The target was the thioredoxin-like protein Clot from Mesangiospermae.

Target sequence: MPLKLLDATISTFDSVFEKFRAEAPKNKANLIVFLADKDPSTSLSWCPDCVRAEPVIYKKLEATADDVALLRAYVGDRPTWRNPVHPWRVDSRFKLTGVPTLVRWENDAIKGRLEDHEAHVERKIDALVAGN

Starting binder, a nanobody numbered sequentially along its chain: QVQLVETGGGLVQPGGSLKLSCAASGSIVSSYDVGWYRQAPGKQRELVATMFRDGGTYSEDSVKGRFTISRDNAKNTVYLQMNSLKPEDTAVYYCNALRVRYDFEDYWGQGTQVTVSS

Predicted starting complex, target first:
């Protein structure tokens, strides 16, 4: 099954997230990955942990036979992320502490979470998708 | 405060080799993701390779197989071994120590020039 992909910036997140939530009952799993923005010179995230994790996440999610949605939420550039009151750092739904962060969204809440040093680990991604 | 000092740059013929060092002081280098970046004249700085805190590595496709990143925790230093150098590798090479967590830390060295003459 093709991966259902949504992309959001800080400014578009509310509208994209509402679409994500509305479509969530159709899917076996609904995930959000918080990522550092792409560096214009390389088309790669400015955070190397995101560079390492992204292809692994996409590979695992694209290989599943089930309907899976992934919302990619871009946190902004390095100066924007440096802000200790970044919107998603202070948002009670997410309480974001690092990037990449991969979460399972279920029953209108986070039901599983992989932090920045975990989000590239294939077995942990598989478990998150399965709901374990 | 973390201070990063790059060394090992220089002039080399195509096909030659250089080993860059990024020595850290003020903190333990293995507490950070340490990346090598390069900037050619008129270009934006780009990622070349990364040593992650867990010991894993990443290298850009353009240098994969030619450049190897390594770390010596006892010397608090990250290295970039550059083999099979090409003129397009000519750039100032910078070391970056990055922690993306809540206490975000982003330290850069002063850079070291690598010139590959054709």

All structures and binding effects described here were predicted by computation, not measured.

## Variant 1: D106W

The binder's Asp106, in CDR3, formed salt bridges with the target's helical residues Arg78 and Arg82. The predicted effect of D106W on affinity was strongly detrimental. Tryptophan still lay against Arg78, but the salt bridges vanished, and the binder's Leu98 and Val100 left the target's Trp46. Bulk apparently could not replace negative charge.

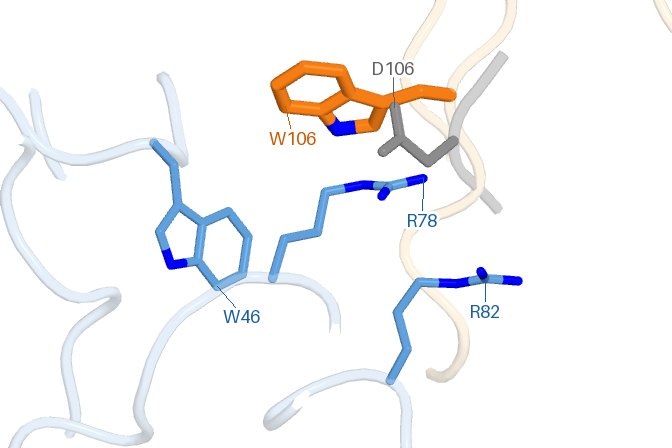
D106W with the target's Trp46, Arg78 and Arg82, showing the old side chain in gray, the new one in orange and target residues in blue. Here and below, any dashes link polar atoms that lie close in one sampled model; the text goes by what most predictions agree on, which may be fewer bonds.

## Variant 2: R53L and F104V

In CDR2, Arg53 paired with the target's Asp116 and hydrogen-bonded to His117. In CDR3, Phe104 nestled among the target's Trp46, Arg78, Trp81 and Arg82. Given R53L and F104V, the model expected diminished binding. Leu53 found no steady partner, and Val104 reached only Trp81 and Arg82. Either loss could have been responsible.

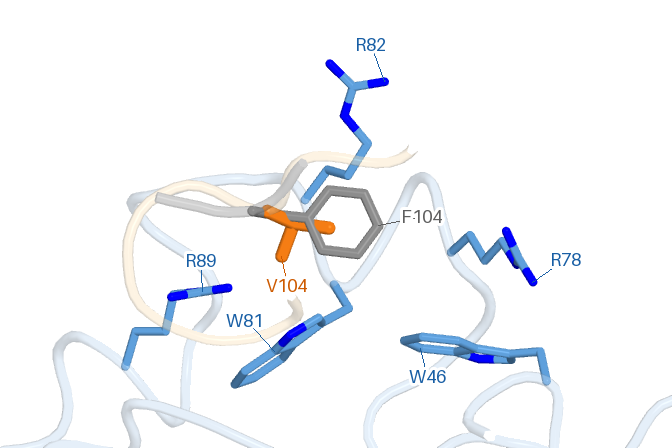
F104V with the target's Trp46, Arg78, Trp81 and Arg82.

## Variant 3: F52Q

Phe52 in CDR2 covered the target's Pro48, Asp49 and Arg52. The F52Q variant's predicted grip was far looser than the parent's. Glutamine hydrogen-bonded to the backbone of Pro48 and still touched Arg52, but lost Asp49. A flexible polar chain was probably a poor substitute for a flat ring against this helix.

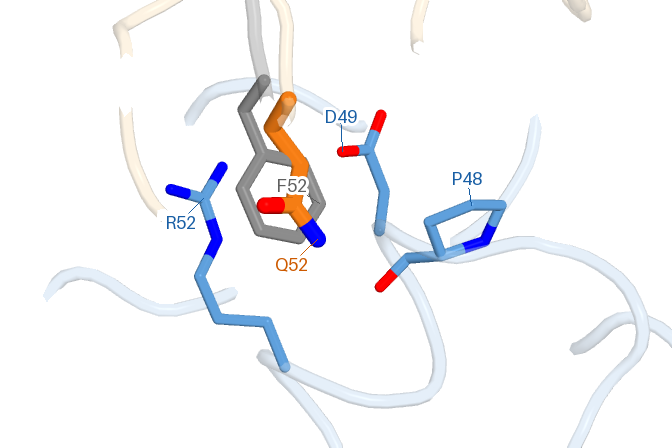
F52Q with the target's Pro48, Asp49 and Arg52.

## Variant 4: N96P and D106T

Both positions lay in CDR3, where Asn96 hydrogen-bonded to the target's Arg78 and Asp106 paired with Arg78 and Arg82. The computed outcome of N96P with D106T was a large loss of binding. The model could not place this binder reliably. Losing the charge may have sufficed, though proline could also have distorted the base of the loop.

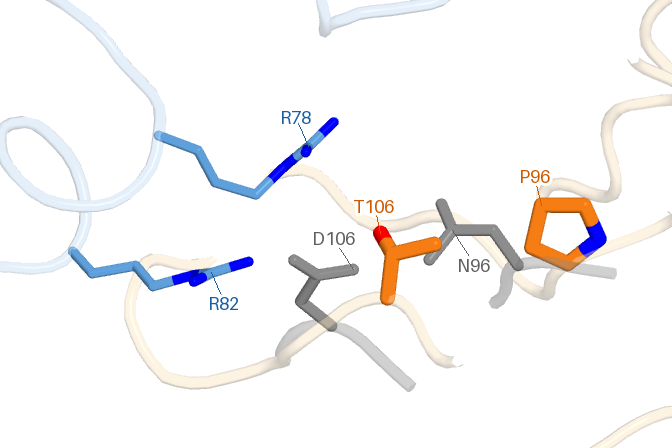
N96P and D106T with the target's Arg78 and Arg82.

## Variant 5: N96Y and L98F

Beside Asn96 and its hydrogen bond to the target's Arg78, the binder's Leu98 rested against Trp46 and Arg78. According to the structural model, N96Y with L98F decreased binding. Tyr96 kept the hydrogen bond, but Phe98 shifted to the target's Pro48, and the binder's Phe104 lost Trp46, Trp81 and Arg82. The added rings may have crowded CDR3 out of position.

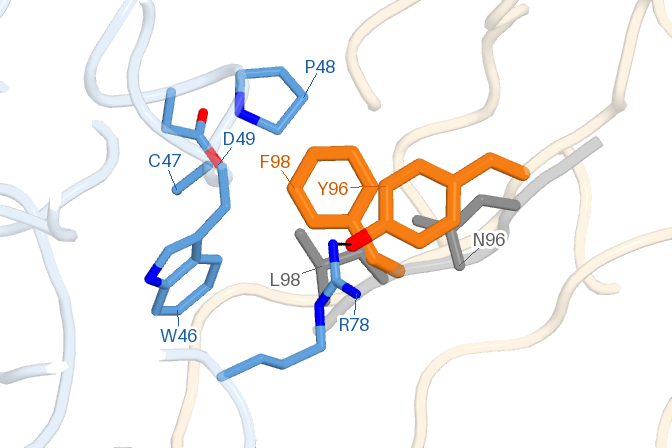
N96Y and L98F with the target's Trp46, Pro48 and Arg78.

## Variant 6: D54R and F104L

Asp54 in CDR2 made a salt bridge with the target's Arg52, while Phe104 sat in the target's cluster of tryptophans and arginines. Carrying D54R and F104L, the binder formed a much weaker predicted interaction than the parent. No trustworthy arrangement emerged. Repulsion from Arg52 and loss of the aromatic ring were both plausible causes.

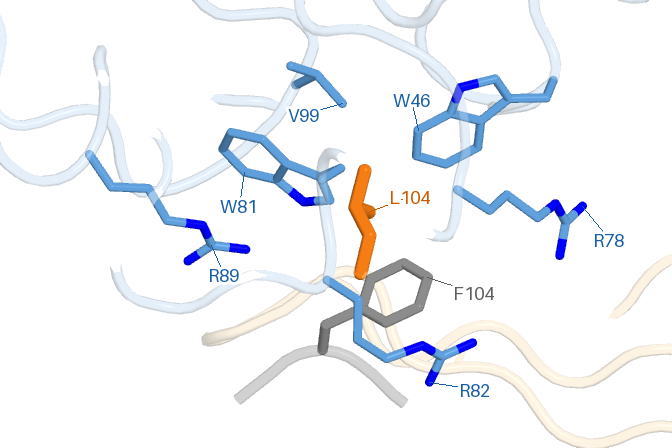
F104L, laid onto the parent's pose, with the target's Trp46, Arg78, Trp81 and Arg82.

## Variant 7: Y102D

Tyr102 in CDR3 used its backbone to hydrogen-bond with the target's Arg89 and the backbone of Thr97. The expected effect of Y102D on affinity was severely detrimental. Aspartate only grazed Arg89, those bonds disappeared, and the binder's Leu98 and Val100 slipped off the target's Trp46. The new charge may have favored a different loop shape.

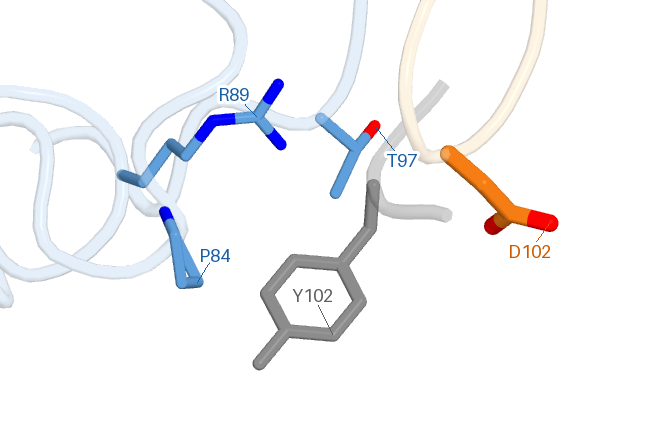
Y102D with the target's Pro84, Arg89 and Thr97.

## Variant 8: V100P

Val100 in CDR3 touched the target's Trp46, Cys47, Val99 and Asp116, and its backbone hydrogen-bonded to Trp81. Given V100P, the model expected greatly diminished binding. Proline merely brushed Asp49 and Asp116. Its ring restricts the backbone, which likely kept the loop from settling into this largely hydrophobic site.

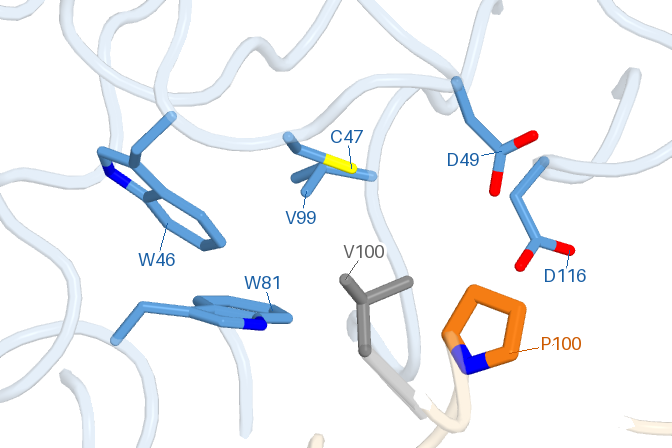
V100P with the target's Trp46, Cys47, Trp81, Val99 and Asp116.

## Variant 9: Y58H

Tyr58 in CDR2 leaned on the target's Val51. The Y58H variant's modelled grip was much looser than before. Its position on the target became uncertain, so no new contacts could be read. The smaller, more polar histidine perhaps covered the valine poorly.

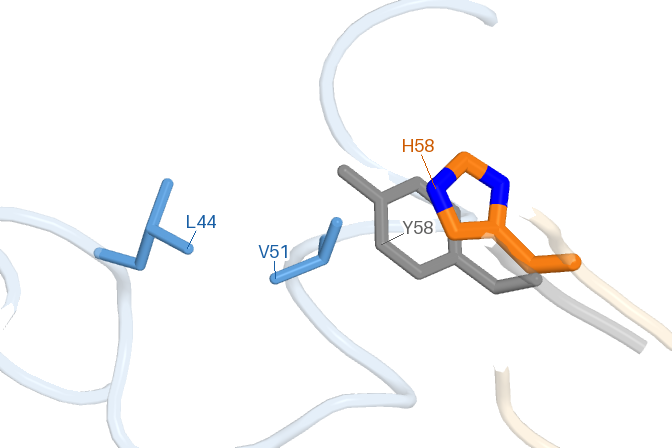
Y58H with the target's Leu44 and Val51.

## Variant 10: D106A

This mutation trimmed away the carboxylate that the binder's Asp106 presented to the target's Arg78 and Arg82. The predicted outcome of D106A was a major loss of binding, with no dependable model of the complex. Since a small neutral residue failed like a large one, the missing charge was the likeliest cause.

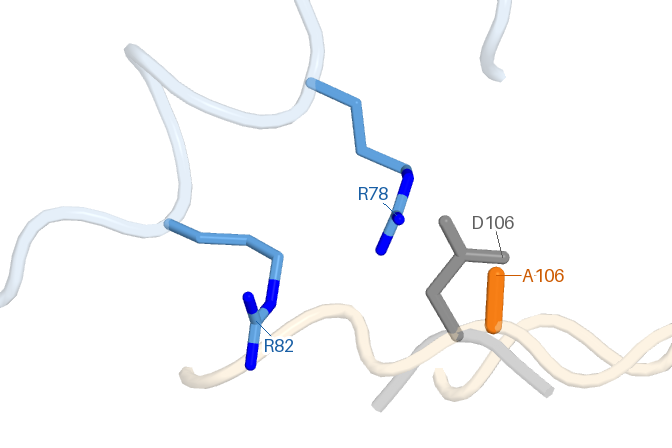
D106A with the target's Arg78 and Arg82.

## Variant 11: L98V

The binder's Leu98 spanned the target's Trp46 and Arg78. According to the structural model, L98V sharply decreased binding. Valine touched Pro48 instead, and the binder's Thr50 lost its own contact with that proline. The shorter side chain probably could not reach Trp46.

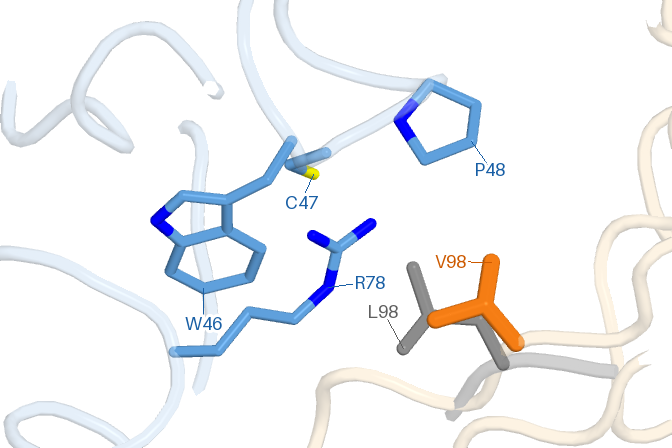
L98V with the target's Trp46, Pro48 and Arg78.

## Variant 12: Y32G and D106E

Tyr32 in CDR1 had no lasting contact with the target, whereas Asp106 engaged the target's Arg78 and Arg82. Carrying Y32G and D106E, the binder formed a predicted interaction that roughly matched the parent's. Gly32 also stayed clear of the target, and Glu106 kept the salt bridge to Arg78 but not Arg82, suggesting that an acid facing Arg78 was enough. Neither mutation was carried forward.

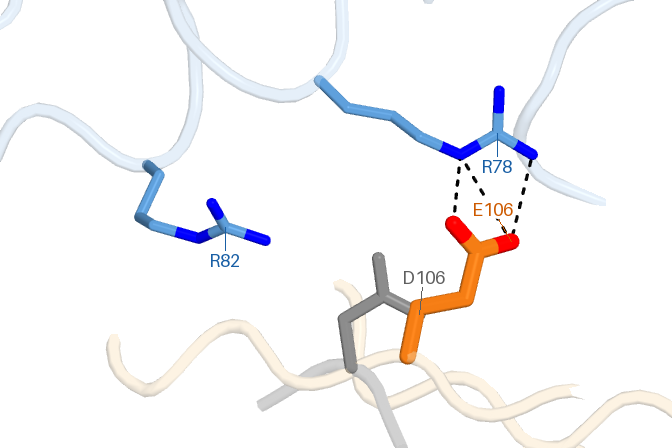
D106E with the target's Arg78 and Arg82.

## Variant 13: F104D

The ring of the binder's Phe104 lay against the target's Trp46, Arg78, Trp81 and Arg82. The computed effect of F104D on affinity was heavily detrimental, and the binder's placement became unreliable. Nearby arginines might seem to invite an acid, but this site apparently needed a broad nonpolar surface.

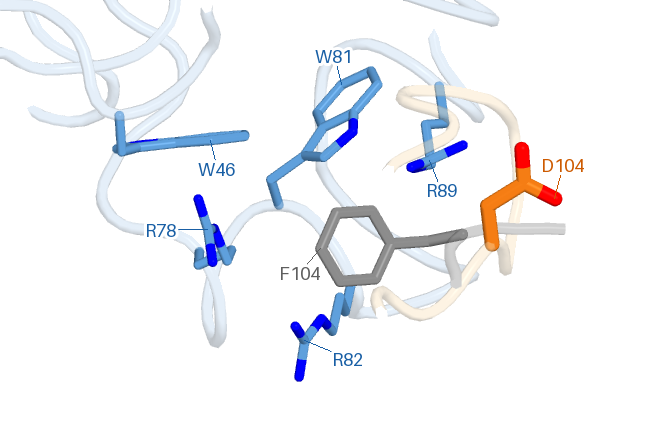
F104D with the target's Trp46, Arg78, Trp81 and Arg82.

## Variant 14: D33N

Asp33 in CDR1 sat close to another negative charge, the target's Asp49. Given D33N, the model expected improved binding. Asparagine hydrogen-bonded to Asp49, and the binder's Arg101 and Tyr102 settled against the target's Asp116 and Thr97, respectively. The neutral amide likely turned repulsion into attraction with little change in size. This variant became the parent.

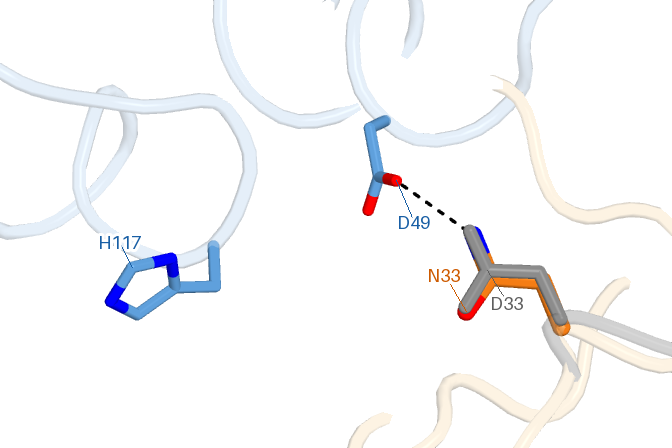
D33N with the target's Asp49 and His117.

## Variant 15: Y58W and Y102G

In the new parent, Tyr58 touched the target's Val51, while Tyr102 lay against Thr97 and made backbone hydrogen bonds to Thr97 and Arg89. With Y58W and Y102G, the predicted grip was tighter than before. Trp58 reached the target's Leu44 as well as Val51, and Gly102 kept the backbone bonds without a side chain. Wider hydrophobic coverage may have helped, although the mutations were not tested separately. Both were carried forward.

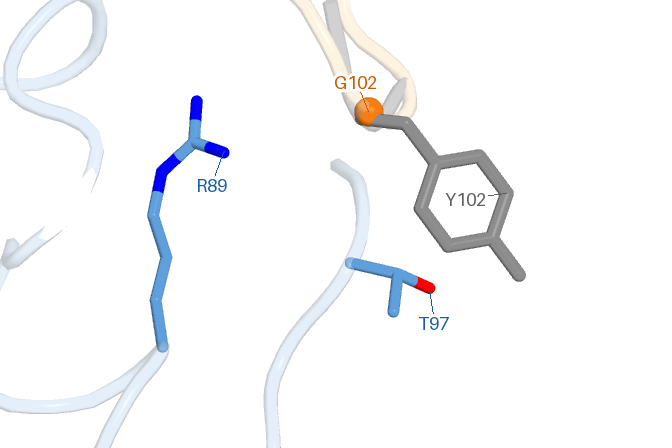
Y102G with the target's Arg89 and Thr97.

## Variant 16: L98M and D106E

In this parent, Leu98 only skimmed the target's Trp46, Cys47, Pro48 and Arg78, and Asp106 still paired with Arg78 and Arg82. The predicted outcome of L98M with D106E was a gain in binding. Met98 fitted against Trp46 and Pro48, while Glu106 lay along Arg78 and kept that salt bridge. The binder's Val100 also gained side-chain contact with Trp81, and the backbone of Phe104 hydrogen-bonded to Arg82. Methionine's flexible reach plausibly suited the site, though the credit belonged to the pair. Both were kept.

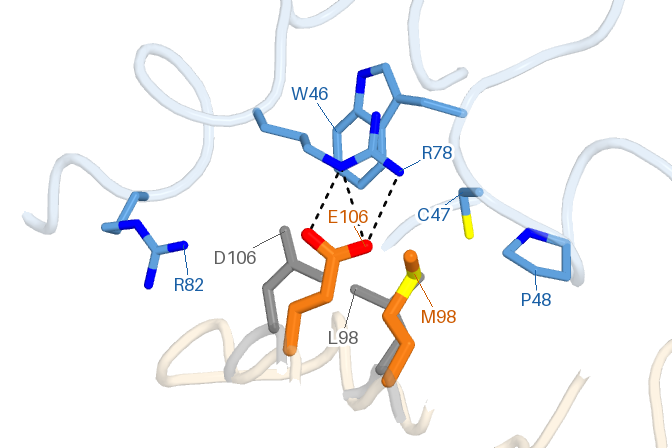
L98M and D106E with the target's Trp46, Pro48, Arg78 and Arg82.

## What the target wants

The best design combined D33N, Y58W, L98M, Y102G and D106E. Its interface was modelled with confidence, and its predicted binding was far better than the starting binder's.

Final sequence: QVQLVETGGGLVQPGGSLKLSCAASGSIVSSYNVGWYRQAPGKQRELVATMFRDGGTWSEDSVKGRFTISRDNAKNTVYLQMNSLKPEDTAVYYCNAMRVRGDFEEYWGQGTQVTVSS

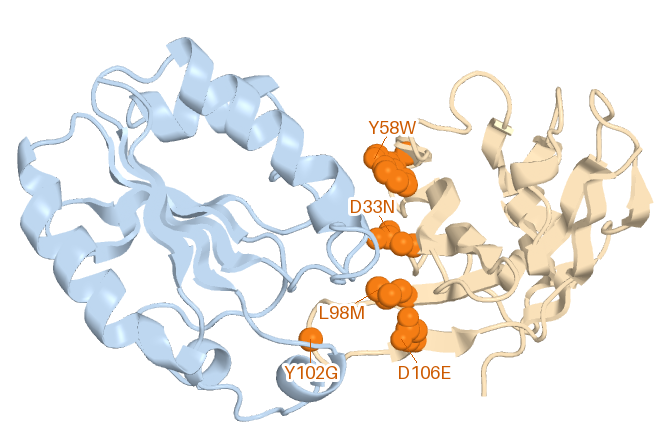
The final complex, with the target in pale blue, the binder in pale orange and side chains that differ from the start as orange spheres.

The predictions favored a nonpolar CDR3 core around the target's Trp46 and Trp81, built from valine at binder position 100, phenylalanine at 104 and a long, flexible residue such as methionine at 98. Charge complemented that core, with an acid at 106 facing the target's Arg78 and the binder's Arg101, never varied, pairing with Glu115 and Asp116. Position 102 appeared to work through its backbone, so glycine could serve there.

Along the target's helix from Pro48 to Arg52, the predictions favored a neutral amide at binder position 33 opposite Asp49, phenylalanine at 52 over Pro48, and a large aromatic at 58 covering Val51 and Leu44. The binder's Asp54 kept its salt bridge to Arg52.

They disfavored removing the charge at 106, placing an acid at 33, 102 or 104, putting proline at 100, shortening 98, and using smaller polar residues at 52 or 58.